# A helical minibinder on a mixed hydrophobic and polar surface

The site considered here, on a Bacteroidota protein annotated as TDP-fucosamine, posed a problem of mixed chemistry. Aromatic and aliphatic side chains lay among polar groups and exposed strand backbone, so a binder had to cover hydrophobic surface while compensating for the water it displaced from hydrogen-bonding groups. All structures and changes in binding were computed predictions, untested by experiment.

Target sequence: MVIEFLKWDSEFFGIKVGKLTIYDDMDFDPFLFKQQSNDEKFKLVYVFKFQKMLPWDKVLKADLHFVDIQLTMSKKFEKADYMNIPYDFRTELTDKERNECYKIAEDTSMVSRFYNENKIGKEKTKKMYHKWIDNSINKSFSDGLFLVKELNSVSGIHLIKTDNQNKIGYFTLTGVDPNYKRMGIGKNLWIQSFSYWANNSKIEIVRSPFSFQNSESFNFHLKMGFTKVEETKFIYHFRI

Starting 71-residue minibinder: SLEERKEKVKEYVTAQEFGLAIELIVELLDENPDDPDLDELTDEVMKAYKKFMKELKEYHAKVDKEFDSES

Backbone model:
Amino acid sequence: MVIEFLKWDSEFFGIKVGKLTIYDDMDFDPFLFKQQSNDEKFKLVYVFKFQKMLPWDKVLKADLHFVDIQLTMSKKFEKADYMNIPYDFRTELTDKERNECYKIAEDTSMVSRFYNENKIGKEKTKKMYHKWIDNSINKSFSDGLFLVKELNSVSGIHLIKTDNQNKIGYFTLTGVDPNYKRMGIGKNLWIQSFSYWANNSKIEIVRSPFSFQNSESFNFHLKMGFTKVEETKFIYHFRI
Amino acid sequence: SLEERKEKVKEYVTAQEFGLAIELIVELLDENPDDPDLDELTDEVMKAYKKFMKELKEYHAKVDKEFDSES
């Protein structure tokens, strides 16, 4: 049983953070897990279980907190549908734009499993999402971003990453200012990214992970042609 | 049949097999884009999941409070 050390999370949150991935329930021993986590001095371990939840007796014995289902859906990408649609791919932001993107990212973070994790806290969660905006420009989190503006202010953000080798486009973060919902901003952002990929990539599939607790996101994925479940990840937190 | 598979979704939800419920409802929506009942069934799955998460949060809050008062 290998608990992976998460260097970035650990440095950013100031506590030792680990990750355990479980495919088969029989590979998870709750008592050995707790002992190993303590021996290695973790303060927080994310436990990812694929396809179905862990048996409740193991969850209770390991003192795990079930925190979310992360669903990854995919869309078959049809390049011809998007070839003639304009897009504005951004790799730089003004200071004003950056601050406006931070506010949207903060609002988006409030539904995350990090926001309500006491070992992390709300302020570090917000700062983590700010860092994701910064890292979209330096390409360590995403290739860049797409914006929508209303009245000269950023009202929506959308970050993507491209894997041309495997021909997969990834959504990494989408956020819309709550005051501008129902104005088609999410659709505009996603179509811009599809047009960007149609003109700048060899992708054949788009993959998007998101929290199943967000009902609007699930329905929106379906409407935008994400019609296959690639992965169902049950997420637990172990707090030491 | 379609109706049997819709009932299977409800059975998965009752058994708290949300992964299987989600996978099946997505398959049904892809195969039957014009079925008016599938949007309602999707809402039922999502509401059940949210209720489950709320109940877990309440359970954990109660257990934590009892543990602290024993300390």

In the starting model, binder helix 2 rested I22 and V26 on a patch including target L71, M73, F218 and V229. Binder helix 3 ran from target F218 and F212 towards W56, H65 and F66. Each variant was made from the best design so far, called the template.

## Helix 3 and the surface around target F66

Relative to the starting template, E17K/F52I made the design a much poorer predicted binder. Binder F52 had packed against target M53, W56 and F66, whereas isoleucine no longer reached F66. Binder residue 17 lost a glancing contact with target K52, and binder Y49 its hydrogen bond to target D68. New contacts from binder F18 and G19 apparently did not compensate.

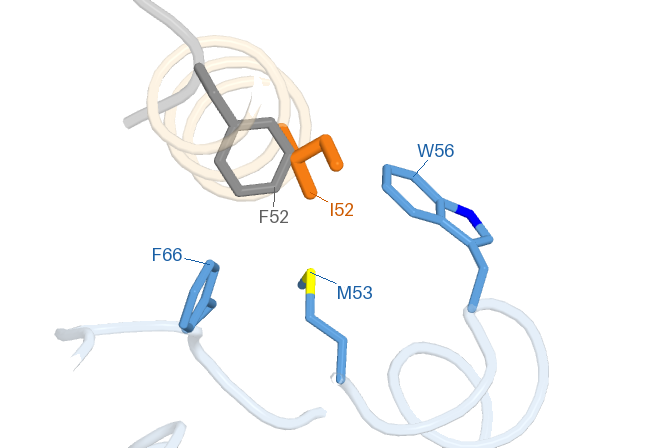
Binder edit F52I, with the old side chain in gray, the new one in orange, and target M53, W56 and F66 in blue. Here and below, any dashes link polar atoms that lie close in one sampled model; the description keeps to bonds found in a majority of the models.

The T42V/H60Y variant was predicted to outperform the template and replaced it. Binder Y60 kept the histidine's contact with target H65 and added a hydrogen bond to the backbone of target F66. Binder V42 met target F218 as threonine had, but with a methyl group in place of a hydroxyl. Either the added bond or the more hydrophobic contact could have helped.

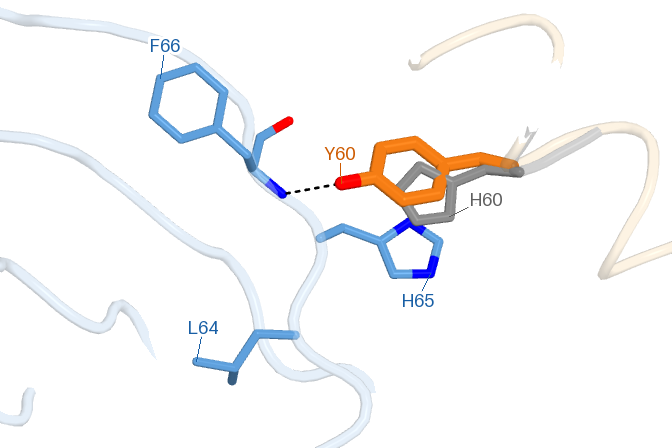
Binder edit H60Y beside target L64, H65 and F66.

## The flanks of the interface

The predicted affinity of E23D/I25M came out about even with that of the template, which was retained. Shortening binder E23 exchanged packing on target V229 for a marginal contact with T232, while binder M25 settled against target F218, which isoleucine had only grazed. Small gains and losses may have cancelled.

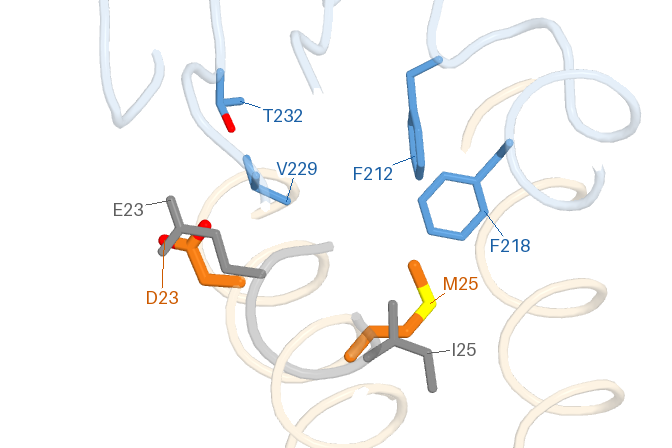
Binder edits E23D/I25M with target F212, F218, V229 and T232.

The V42Y/L56W variant lost much predicted affinity. Binder Y42 reached target F212 as well as F218, and the new tryptophan added contacts with target V59 and H65 and a hydrogen bond to the F66 backbone. However, binder V26, M46 and M53 separated from target M73, F218 and Q213, respectively. The larger rings may have made their contacts at the expense of the surrounding fit.

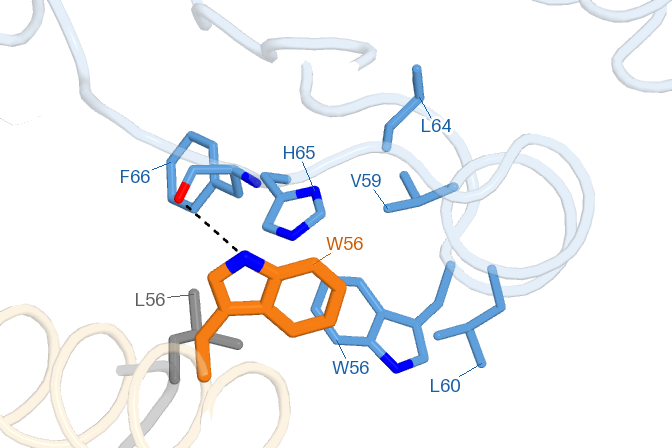
Binder edit L56W among target W56, V59, H65 and F66.

What D30E/Y60L did to predicted binding was reduce it sharply. The variant could not be placed reliably on the target, so its contacts were unknown. Leucine's side chain could not reproduce the hydrogen bond from binder Y60 to the target F66 backbone, although lengthening binder D30, which had rested on target T227, may also have mattered.

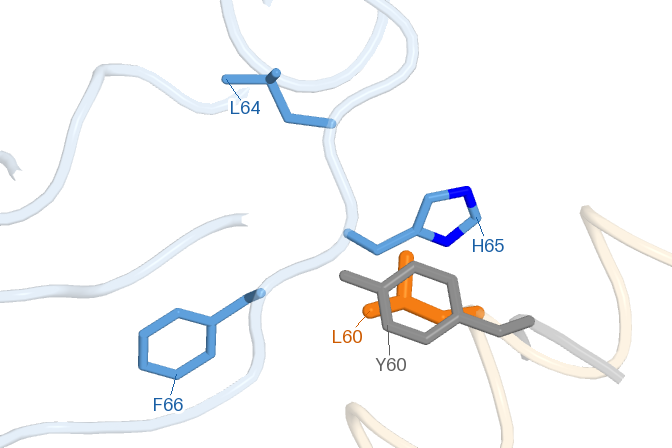
Binder edit Y60L with target L64, H65 and F66.

## The hydrophobic patch under helix 2

Compared with the template, I22G/F52I gave a far poorer predicted binder. No dependable bound arrangement emerged. Glycine removed the side chain with which binder I22 had covered target L71 and F212, and it generally destabilizes helices. Because the binder also lost its F52 ring, the cost could not be assigned to glycine alone.

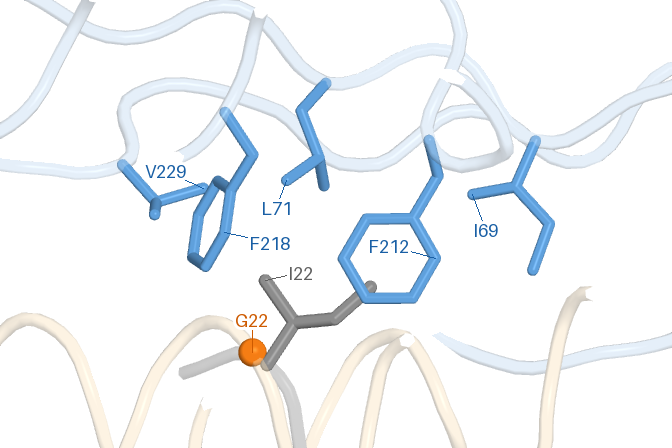
Binder edit I22G with target I69, L71, F212 and F218.

The I22Y/V26Y variant was computed to underperform the template by a wide margin. Its position on the target was also uncertain. In the template, binder I22 lay against target L71 and F212, and binder V26 was surrounded by target M73, F218, T227, K228 and V229. Tyrosines were plausibly too bulky for these spaces.

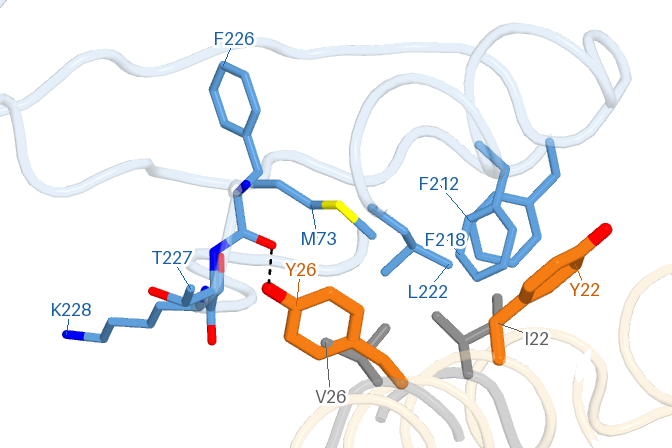
Binder edits I22Y/V26Y with target M73, F212, F218 and T227.

The modelled affinity of V26K/L56I/Y60V came out far behind the template's. Without a trustworthy complex, only chemical inference was possible. The edits put a charge where binder V26 had met largely nonpolar surface, removed the hydrogen-bonding group of binder Y60, and introduced β-branched residues, which favor helices less than leucine does, into helix 3.

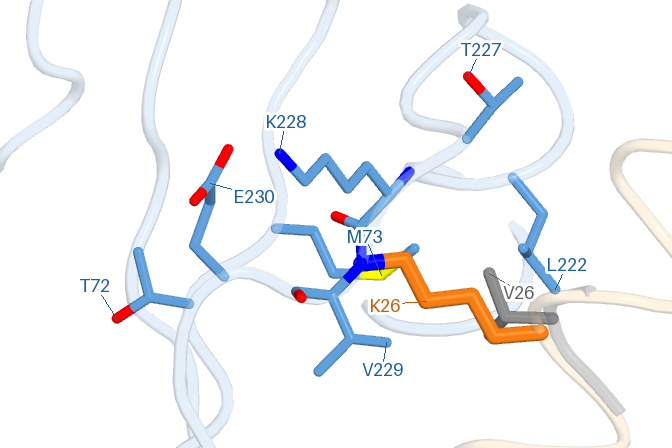
Binder edit V26K, with the variant laid onto the template's pose, near target M73, L222, T227 and V229.

The I25M/V26F/L56G variant suffered a large loss of predicted affinity. Binder F26 kept target F218 and V229 and reached L71, but gave up M73, T227 and K228. Binder M25 made no lasting contact, and glycine abandoned the packing of binder L56 on target W56 and F66. Binder E23 and D30 also disengaged, suggesting that helix 2 had shifted.

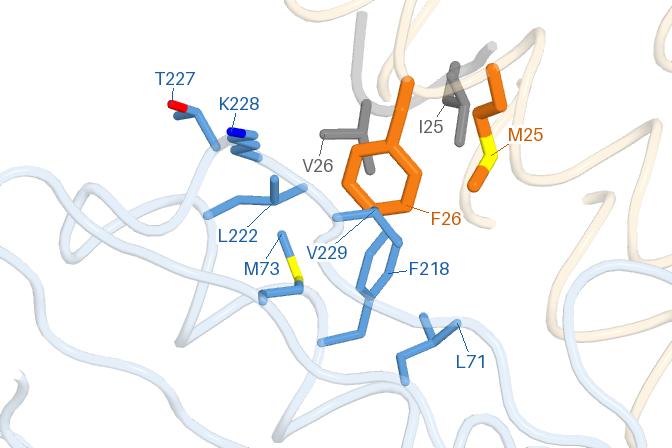
Binder edits I25M/V26F with target L71, M73, F218 and V229.

## The target helix bearing S215, F218 and N219

The predicted effect of E44L/M46Q/E66Q was to improve binding, and this variant became the template. Binder Q46 retained the methionine's packing on target F212 and S215, lost F218, and formed hydrogen bonds to target N219 and the S215 backbone. An amide seemed well suited to this polar margin. Binder positions 44 and 66 had no persistent target contact before or after, but removing their negative charges could have contributed.

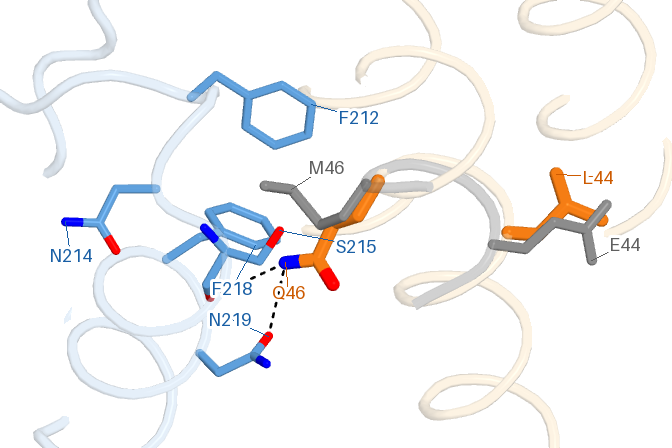
Binder edits E44L/M46Q with target F212, S215, F218 and N219.

Relative to this new template, V26M/D30E/F52K made a much weaker predicted binder. Binder M26 kept most of the valine's partners, trading target K228 for L222, but binder E30 left target T227. Binder K52 held none of the phenylalanine's contacts with target M53, W56 and F66, consistent with a charge being ill suited there. Hydrogen bonds from binder Q46 to target N219 and from binder Y49 to target D68 also disappeared.

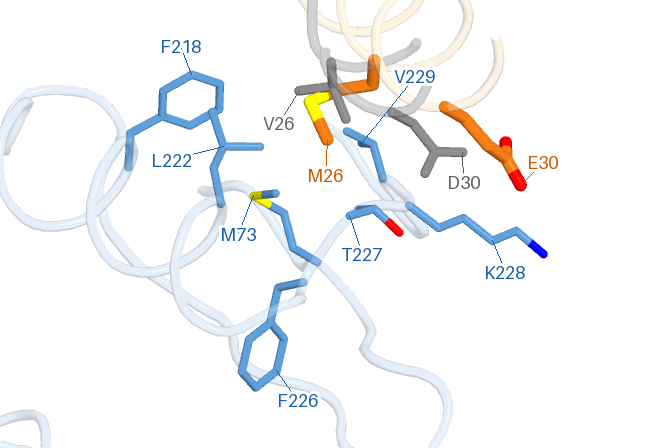
Binder edits V26M/D30E with target M73, F218, L222 and T227.

## The aromatic residues of helix 3

The V45M/F52V/Y60S variant was predicted to fall far short of the template. Binder M45 and V52 kept their predecessors' partners, although valine offered less surface than phenylalanine. Binder S60 merely brushed target L60 and was apparently too short to pack on target H65 or bond to the F66 backbone. Further along the interface, binder Q46 lost its hydrogen bonds.

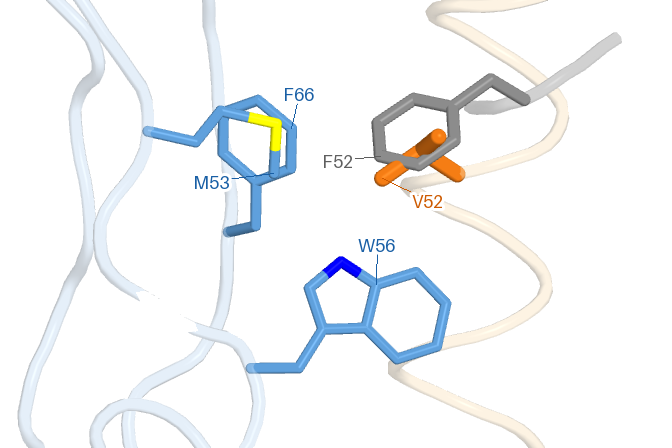
Binder edit F52V beside target M53, W56 and F66.

The computed affinity of Y49F/L56F came out behind the template's. Both phenylalanines preserved the earlier packing partners, but without its hydroxyl, binder residue 49 no longer bonded to target D68 or the I69 backbone. Binder Y60 also lost its bond to the target F66 backbone. These polar losses offered a likely explanation, although neither edit was tested alone.

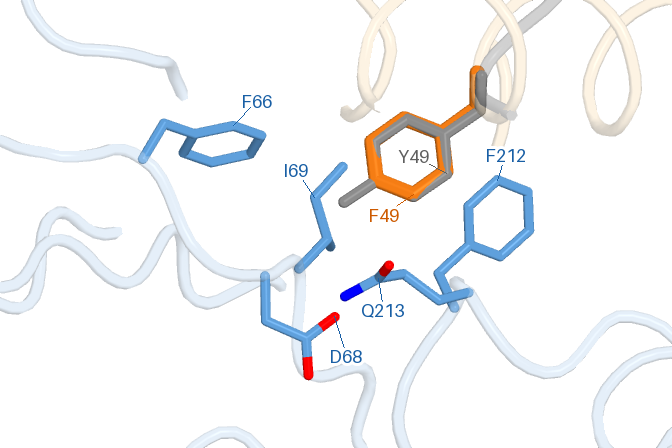
Binder edit Y49F among target F66, D68, I69, F212 and Q213.

## The margins around target S215 and L222

The L29F/Q46M variant roughly kept its predicted affinity and was not adopted. Binder F29 touched target K223 in addition to L222. Methionine at binder position 46 recovered target F218 while surrendering the glutamine's hydrogen bonds, and binder K50 lost its bond to target S215. Either added packing offset these losses, or glutamine had supplied only a modest part of the earlier gain.

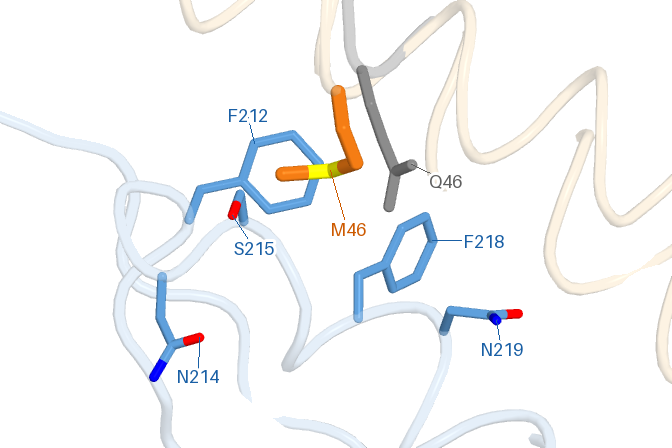
Binder edit Q46M with target F212, S215, F218 and N219.

What E17K/V26L/K50R did to modelled binding was weaken it greatly. Binder L26 retained only target F218 and V229, and binder E23 and D30 again lost their contacts. Binder R50 lay against target Q213 instead of bonding to S215, while binder residue 17 remained unengaged. Binder Q46 switched its backbone partner from target S215 to F212, and a new bond from binder D43 to target N219 apparently did not make up the deficit.

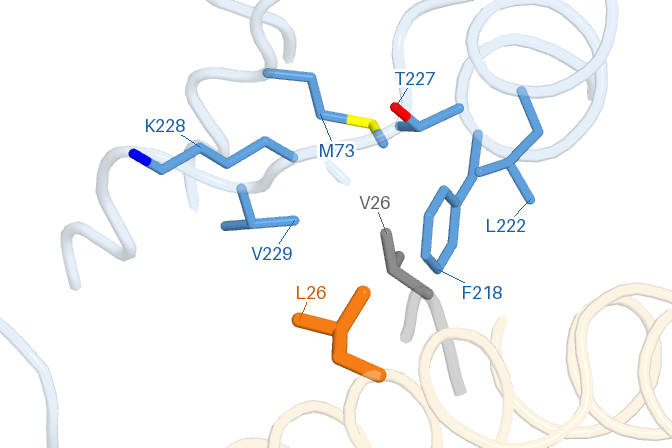
Binder edit V26L with target M73, F218, T227 and V229.

## The interface as a whole

The best design carried T42V/E44L/M46Q/H60Y/E66Q and was predicted to bind far better than the starting one.

Final sequence: SLEERKEKVKEYVTAQEFGLAIELIVELLDENPDDPDLDELVDLVQKAYKKFMKELKEYYAKVDKQFDSES

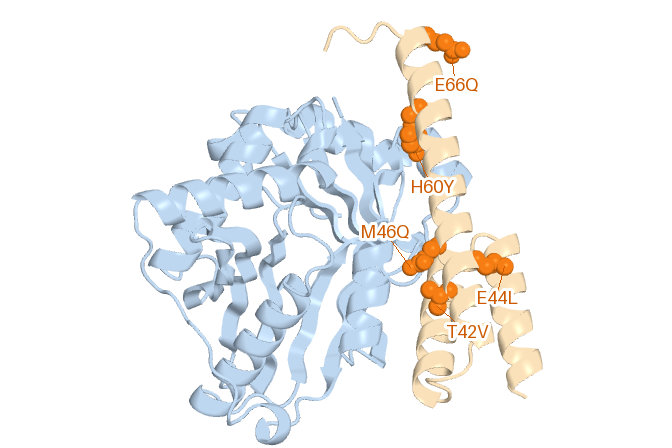
The final complex, with the target in pale blue, the binder in pale orange, and side chains that differ from the start as orange spheres.

On binder helix 2, the predictions favored compact hydrophobic residues: I22 against target L71 and F212, and V26 among target M73, F218 and V229. On helix 3, they favored binder F52 and L56 over target W56 and F66, with binder V42 and V45 against target F218 and F212. They also favored side chains that both packed and hydrogen bonded, notably binder Y49 and Y60 along the target strand from H65 to I69. Glutamine suited binder position 46, although methionine did about as well alongside L29F.

Because edits always came in groups, the cautions for individual positions remained inferences. The predictions disfavored binders that enlarged V26, put glycine or tyrosine at position 22, replaced L56, removed the ring of F52, or stripped Y49 or Y60 of the hydroxyl-bearing ring that reached the target backbone.